A minibinder against a bacterial ankyrin repeat protein

The target was a bacterial ankyrin repeat protein with the sequence: MAQENPYLLHILIRNLNQDNLEGSLEKIRKLLEKSPNCVNRQDETGNTPLHYLAGLQPHKPGPRITVFASPVKTRRGVHPDDLQNLASELITTHGADPNLKNKTGLLPVDLLSSDSVEFNKILSSPPNSPPRSPISASA

The starting binder had the sequence: QSAKKEAYHYFKDYIYDILYEQIKKQFQKNKEEDEEFTEEEEQEIENQLLDLFWKYTDLFLAALKKNQ

A model of the two together, with the target as the first chain:
Amino acid sequence: MAQENPYLLHILIRNLNQDNLEGSLEKIRKLLEKSPNCVNRQDETGNTPLHYLAGLQPHKPGPRITVFASPVKTRRGVHPDDLQNLASELITTHGADPNLKNKTGLLPVDLLSSDSVEFNKILSSPPNSPPRSPISASA
Amino acid sequence: QSAKKEAYHYFKDYIYDILYEQIKKQFQKNKEEDEEFTEEEEQEIENQLLDLFWKYTDLFLAALKKNQ
């Protein structure tokens, strides 16, 4: 009980695939309810959980027509929409900071594997993002 | 930082395919020619791929830091 893996969130995200996504999301949410401080914890490389989430290879088609290709099912990697939804949840609900640099000096968005414009925008938010309400700007 | 970001992406795209092919060959050693992988084998291939991908990615990022 007193000895929890401080990088359990990093591990859960590093191991995401489409088959384990739903179960992993439940574990991630329960972990963050119990230990919210882990959301921005930096490991030995300085990576936060967002770094690993950005770096995951999204679902992509495997070789479809090669003479000797072993079939990689087209759904092994997590679909980009699901990855970006998790990133948004970590940032907005759990306070993940997309502007923390790892020890190499790279942000999560710098590690982004997905071509998704929306995922890039989610990770490119500055630490002092504009308020959701632009009332002060438009008044 | 742009150079490190580009180096990371070049490495990442290159190593992912290499690791996948190596792991796939290990699983193919136990199969008949043209036999497809089961769902359990494909899941295990993916698990091993992710483990090795992040292991080498962590080493690469550490090497990039030391060169600065």

All structures, and all judgments of whether an edit strengthened, weakened or maintained binding, were computed rather than measured.

The first trial made the edit Tyr8→Leu, which came out behind the starting design, the initial reference, in the prediction. Tyr8, in the binder's first helix, had rested against the target's Leu111, and with leucine the binder could not be placed reliably. Leucine is also hydrophobic, so the loss suggested that this site needed something more, perhaps the breadth or reach of the aromatic ring.

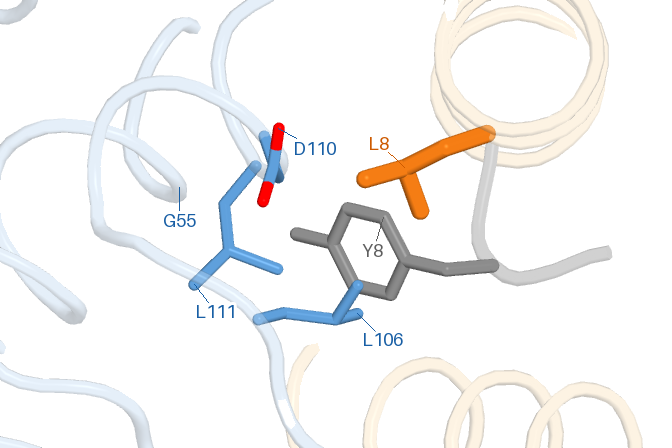
Tyr8→Leu, with the old side chain in gray, the new one in orange, and the target's Gly55, Leu106, Asp110 and Leu111 in blue. Dashes in these pictures mark polar contacts in a single prediction; some don't hold up in repeat predictions, and the text doesn't count them.

The second trial combined Lys5→Glu, Glu39→Arg and Lys65→Pro, and fell behind in the prediction. Lys5 in the first helix had formed a salt bridge with the target's Asp110. In the second helix, Glu39 had grazed the target's Arg76, and Lys65 had lain against its Lys103. The variant had no dependable binding mode. Glutamate could have repelled Asp110, and proline could have broken the helix end, but the effects were not separated.

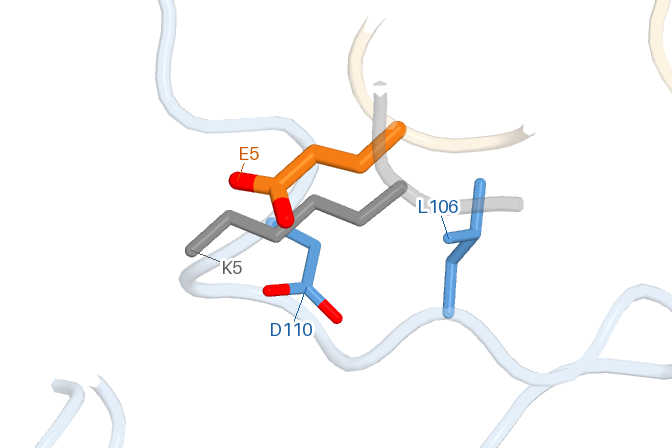
Lys5→Glu beside the target's Leu106 and Asp110.

Leu64→Phe, the third trial, came out about level with the reference and was not kept. Near the end of the second helix, Leu64 had only brushed the target's Thr104, and phenylalanine found no lasting partner. The binder shifted, gaining contacts with the target's Leu106, Leu112 and His59 while losing one with Gln57 and a salt bridge to Arg76. These changes may have roughly cancelled.

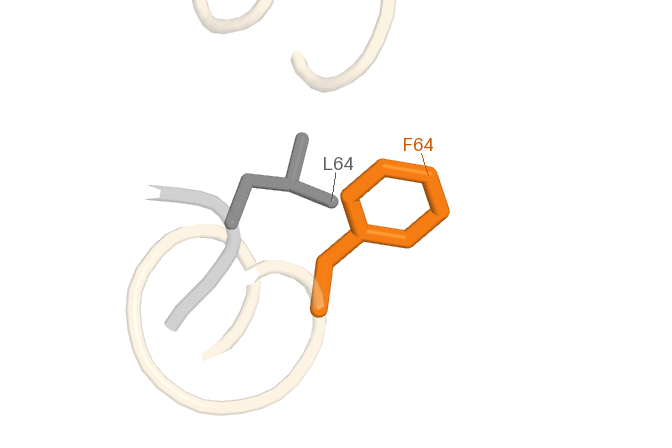
Leu64→Phe, with the old binder overlaid on the new pose and no target residue near enough to draw.

In the fourth trial, Trp54→Ile put the design behind in the prediction. From the second helix, Trp54 had spread across the target's Arg14, Tyr52, Gly55 and Leu56 and hydrogen-bonded to the Arg14 backbone. No convincing complex emerged without it. Isoleucine has neither the broad face of an indole nor its NH donor, and probably could not cover this patch.

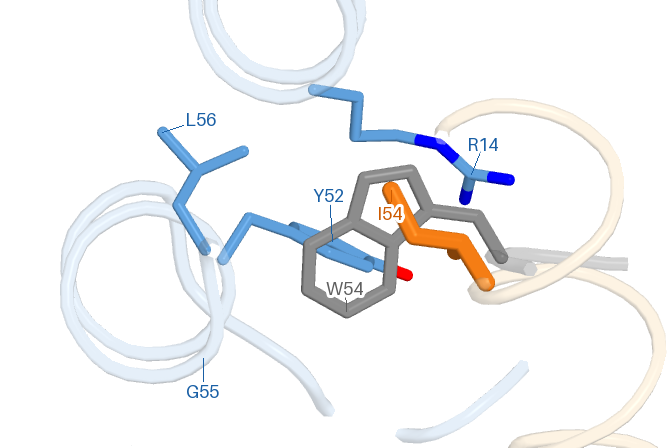
Trp54→Ile, overlaid on the earlier pose among the target's Arg14, Tyr52, Gly55 and Leu56.

The fifth trial, Leu64→Glu, also came out behind. Leucine's contact with the target's Thr104 had been marginal, yet glutamate left the binder's placement uncertain. Since phenylalanine had been tolerated here, the negative charge was a possible cause, though the contacts did not explain the result.

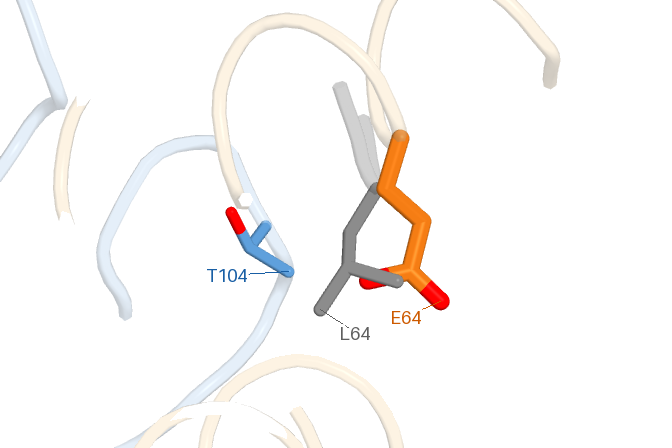
Leu64→Glu, overlaid on the earlier pose near the target's Thr104.

With Lys24→Val, the sixth trial came out ahead in the prediction and supplied a new reference. Lys24, in the first helix, had skimmed the target's Ser70. Valine made no persistent contact, and the binder's Glu42 lost its packing against the target's Arg76. Nothing in these contacts accounted for the gain.

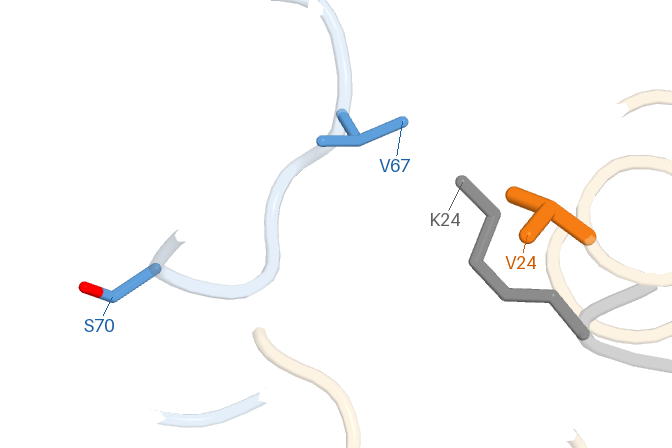
Lys24→Val near the target's Val67 and Ser70.

The seventh trial tested Tyr16→Phe, which finished roughly even with the reference and was set aside. Both rings, projecting from the first helix, lay against the target's Gln57, and phenylalanine also reached its Arg75. The binder's Glu46 gained a salt bridge to that arginine, and its Glu42 again packed against the target's Arg76. The tyrosine hydroxyl thus appeared dispensable, and the added contacts brought no net predicted benefit.

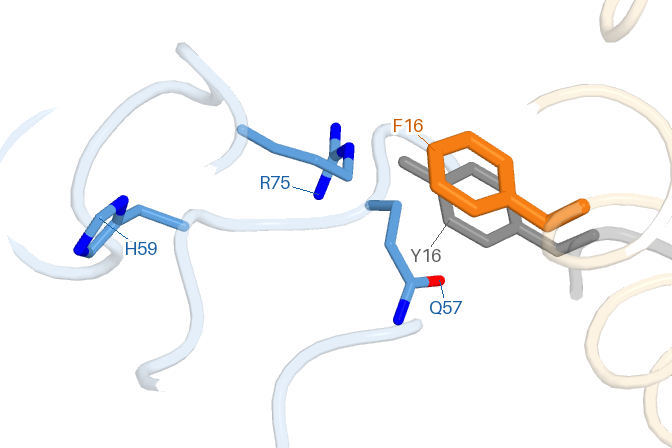
Tyr16→Phe with the target's Gln57, His59 and Arg75.

Tyr8→Ile, Glu33→Val and Phe53→His, made together in the eighth trial, came out far behind in the prediction. Tyr8 had leaned on the target's Leu111, and Phe53 in the second helix had lightly met its Gly55, while Glu33 in the binder's connecting loop had no regular partner. The variant could not be positioned with confidence. Losing the Tyr8 ring was a plausible cause, given the first trial, but the other edits may have contributed.

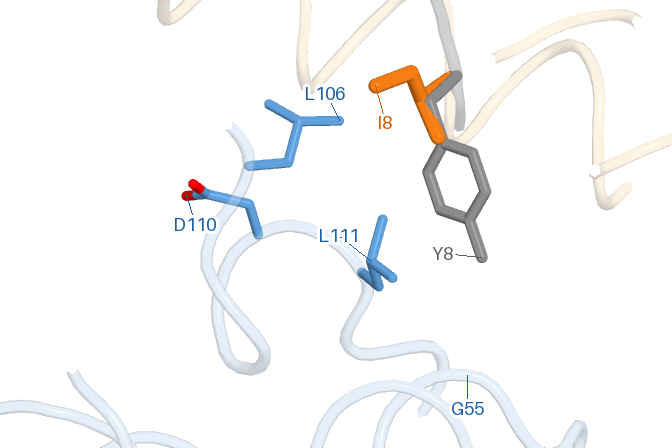
Tyr8→Ile, overlaid on the earlier pose with the target's Gly55, Leu106, Asp110 and Leu111.

In the ninth trial, Tyr16→Thr came out far ahead in the prediction and was carried forward. Where tyrosine had packed against the target's Gln57, threonine hydrogen-bonded to it, and the binder moved. Its Gln28 now lay against the target's Val67, and its Glu46 gave up contact with the target's Asn17 while bonding to the backbone of Arg76. Because phenylalanine had made little difference, exchanging the bulky ring for a short polar group probably permitted the new seating.

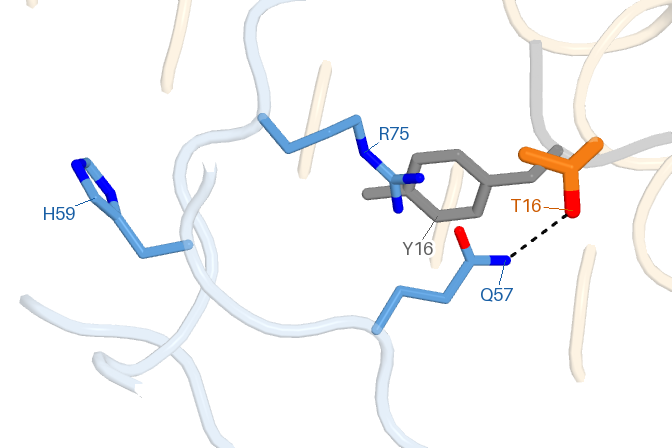
Tyr16→Thr with the target's Gln57, His59 and Arg75.

The tenth trial introduced Lys12→Phe, Glu36→Trp and Gln43→Glu, and landed far behind the new reference. The old contacts had all been faint: first-helix Lys12 with the target's Gln57 and Ser113, loop residue Glu36 with its Arg64 to Thr66 stretch, and second-helix Gln43 with its Asp19 and Arg76. No trustworthy arrangement replaced them. The large rings may have crowded the interface, or the new glutamate may have repelled Asp19.

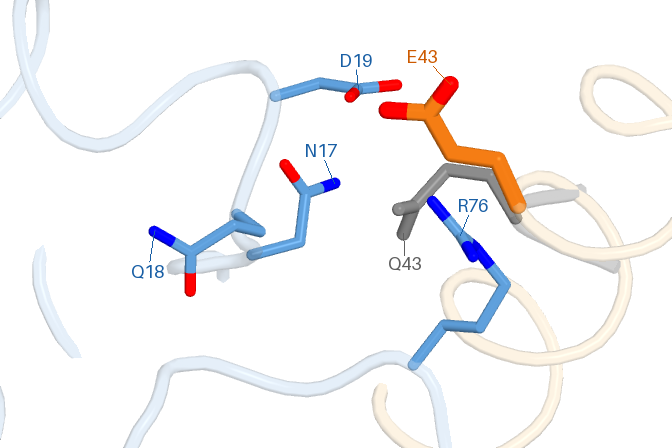
Gln43→Glu, overlaid on the earlier pose beside the target's Asn17, Gln18, Asp19 and Arg76.

Ile45→Pro left the eleventh trial far behind in the prediction. Ile45 had made only glancing contact with the target's Ile65, yet the variant had no well-defined position on the target. Proline lacks the backbone NH that a helix needs, and it likely distorted the second helix between the binder's interface residues Glu42 and Glu46.

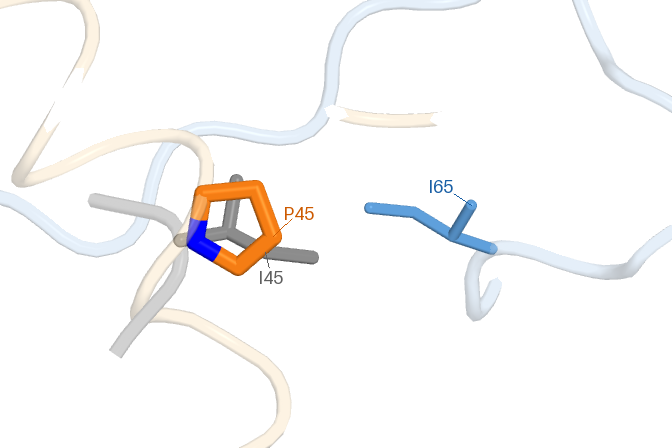
Ile45→Pro, overlaid on the earlier pose next to the target's Ile65.

The twelfth trial, comprising Lys4→Asn, Glu32→Asp and Phe53→Trp, trailed the reference by a wide margin. Lys4, early in the first helix, had packed against the target's Thr104. Glu32 in the loop had just reached the target's Val67, and Phe53 its Gly55 and Gln57. The modelled complex became unreliable. Shorter side chains at positions 4 and 32, or a larger one at 53, could each have spoiled the fit.

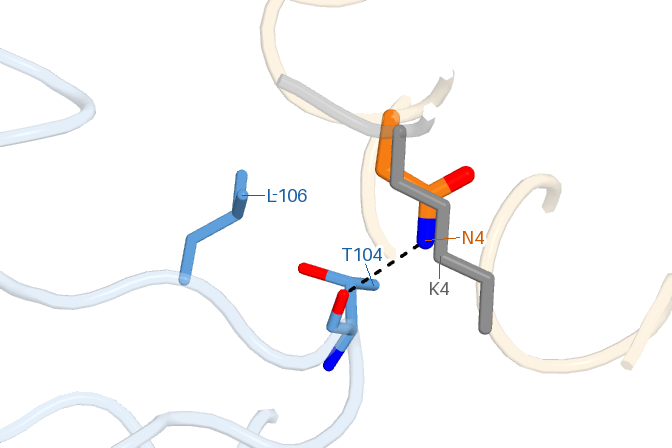
Lys4→Asn near the target's Thr104 and Leu106.

The thirteenth trial joined Thr16→Ser, Leu50→Asn and Lys65→Ala; it came out ahead in the prediction and became the reference. Leu50, in the second helix, had rested on the target's Asn15, whereas asparagine hydrogen-bonded to the target's Arg75 and Leu16 backbone. An amide plausibly suited these polar surroundings, although no edit could be credited alone. Serine kept only slight contact with the target's Gln57, suggesting that threonine's hydrogen bond was not essential, and alanine still met its Lys103. The binder's Tyr20, Leu49 and Asp58 also gained contacts with the target's Thr74, Arg75 and Thr45, respectively.

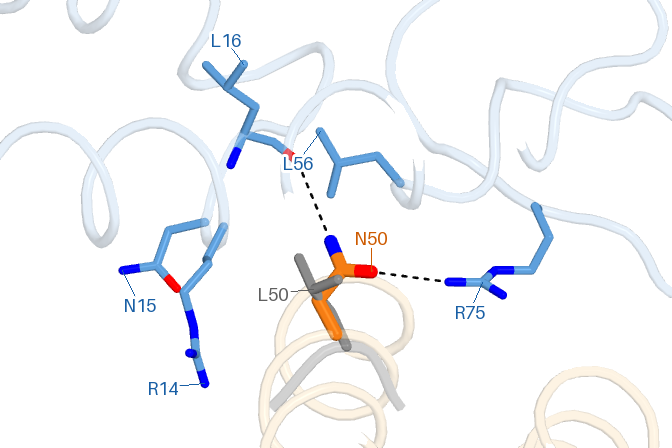
Leu50→Asn among the target's Arg14, Asn15, Leu16, Leu56 and Arg75.

Gln1→Ser, Gln28→Ala and Leu64→Gln moved the fourteenth trial ahead in the prediction, and all were retained. Gln28, late in the first helix, had by then only skirted the target's Ile65 and Thr66, while alanine settled against Val67. The binder's Val24 now packed against the target's Ile65, and its Glu36 against Arg64 and Thr66. The small side chain may have let this target loop approach, though that edit was not tested alone. At the binder's N terminus, serine kept glutamine's faint contact with the target's Gly105 and Leu106. Gln64 engaged the target's Thr104 less than leucine had, and the contact with its Thr45 disappeared.

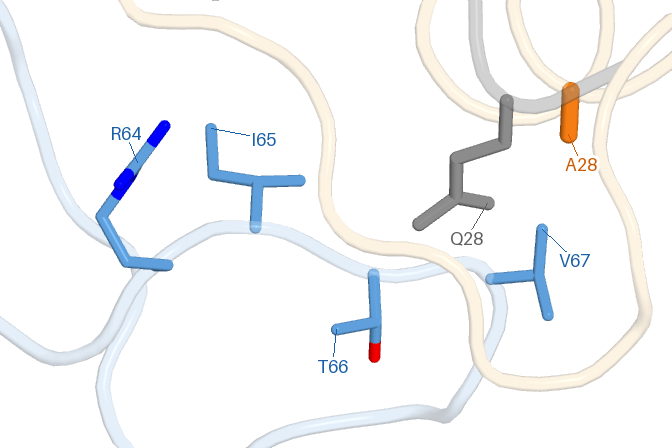
Gln28→Ala beside the target's Arg64, Ile65, Thr66 and Val67.

In the fifteenth trial, Ala28→Met came out far behind. Methionine lay against the target's Phe68 instead of Val67, and the binder was displaced. New contacts formed with the target's Gly55, Gln57 and Pro63, but the binder's Asp17 lost its salt bridge to the target's Lys73, and its Tyr20 let go of Lys73 and Thr74. The long side chain apparently did not fit where alanine had.

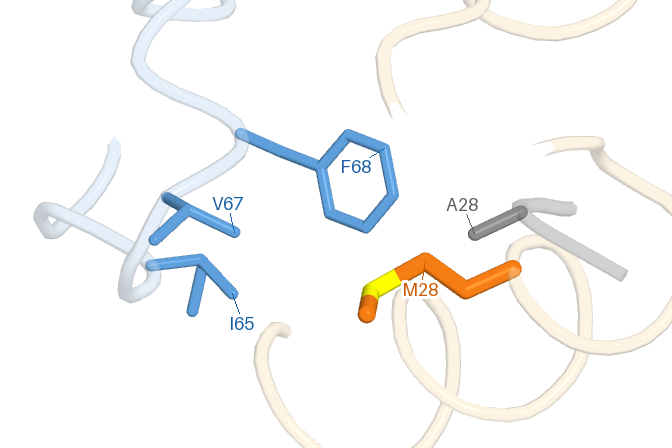
Ala28→Met with the target's Ile65, Val67 and Phe68.

The sixteenth trial, Glu42→Phe, ended far behind in the prediction. From the second helix, Glu42 had formed salt bridges with the target's Arg64 and Arg76 and a hydrogen bond to its Ile65 backbone. Phenylalanine, capable of neither interaction, rested on the target's Lys73 in a shifted complex, and the binder's Asp17 and Tyr20 again lost their hold on Lys73 and Thr74. The carboxylate had probably anchored this positively charged loop region.

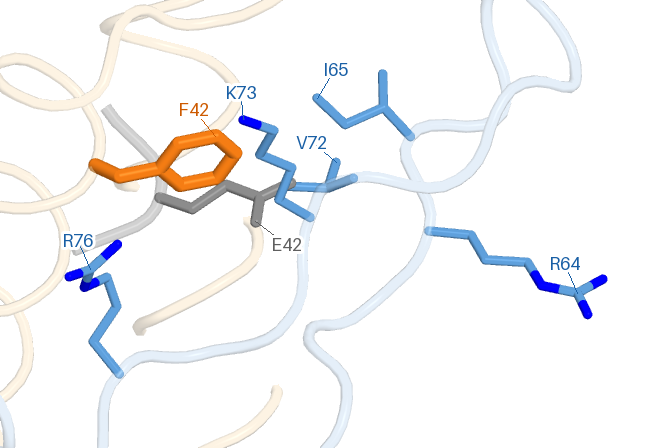
Glu42→Phe among the target's Arg64, Ile65, Val72, Lys73 and Arg76.

The best design was that of the fourteenth trial, which came out far ahead of the start in the prediction and had a confidently modelled interface. It carried Gln1→Ser, Tyr16→Ser, Lys24→Val, Gln28→Ala, Leu50→Asn, Leu64→Gln and Lys65→Ala.

Its sequence was: SSAKKEAYHYFKDYISDILYEQIVKQFAKNKEEDEEFTEEEEQEIENQLNDLFWKYTDLFLAAQAKNQ

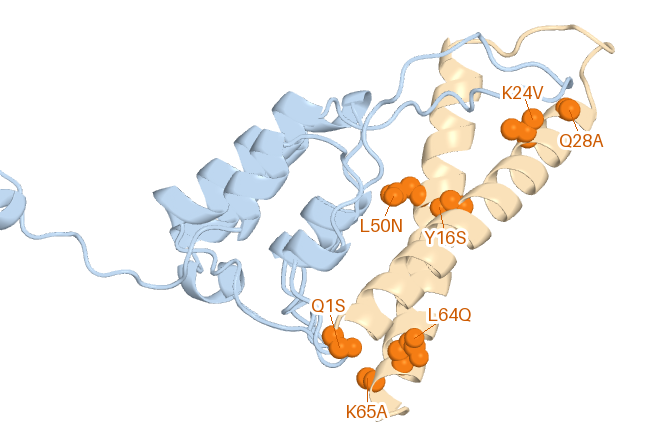
The whole final complex, with the target in pale blue, the binder in pale orange and the side chains that differ from the start as orange spheres.

The predictions favored a binder with aromatic anchors: Tyr8 against the target's Leu111, and Trp54 across its Arg14, Tyr52, Gly55 and Leu56. They also favored an acidic residue at binder position 42, bridging the target's Arg64 and Arg76. Other charge pairs, not tested individually, linked the binder's Asp17 and Glu21 to the target's Lys73, Glu46 to Arg75, Asp58 to Arg14, and Lys5 to Asp110.

Elsewhere on the binder, the predictions preferred a short polar side chain at 16, valine at 24 and a small residue at 28. Asparagine at 50, which finally bonded to the target's Arg14 backbone, was supported only in combination with other edits. They disfavored aliphatic replacements for the aromatic anchors, methionine at 28, a hydrophobic ring at 42, glutamate at 64 and proline within the second helix.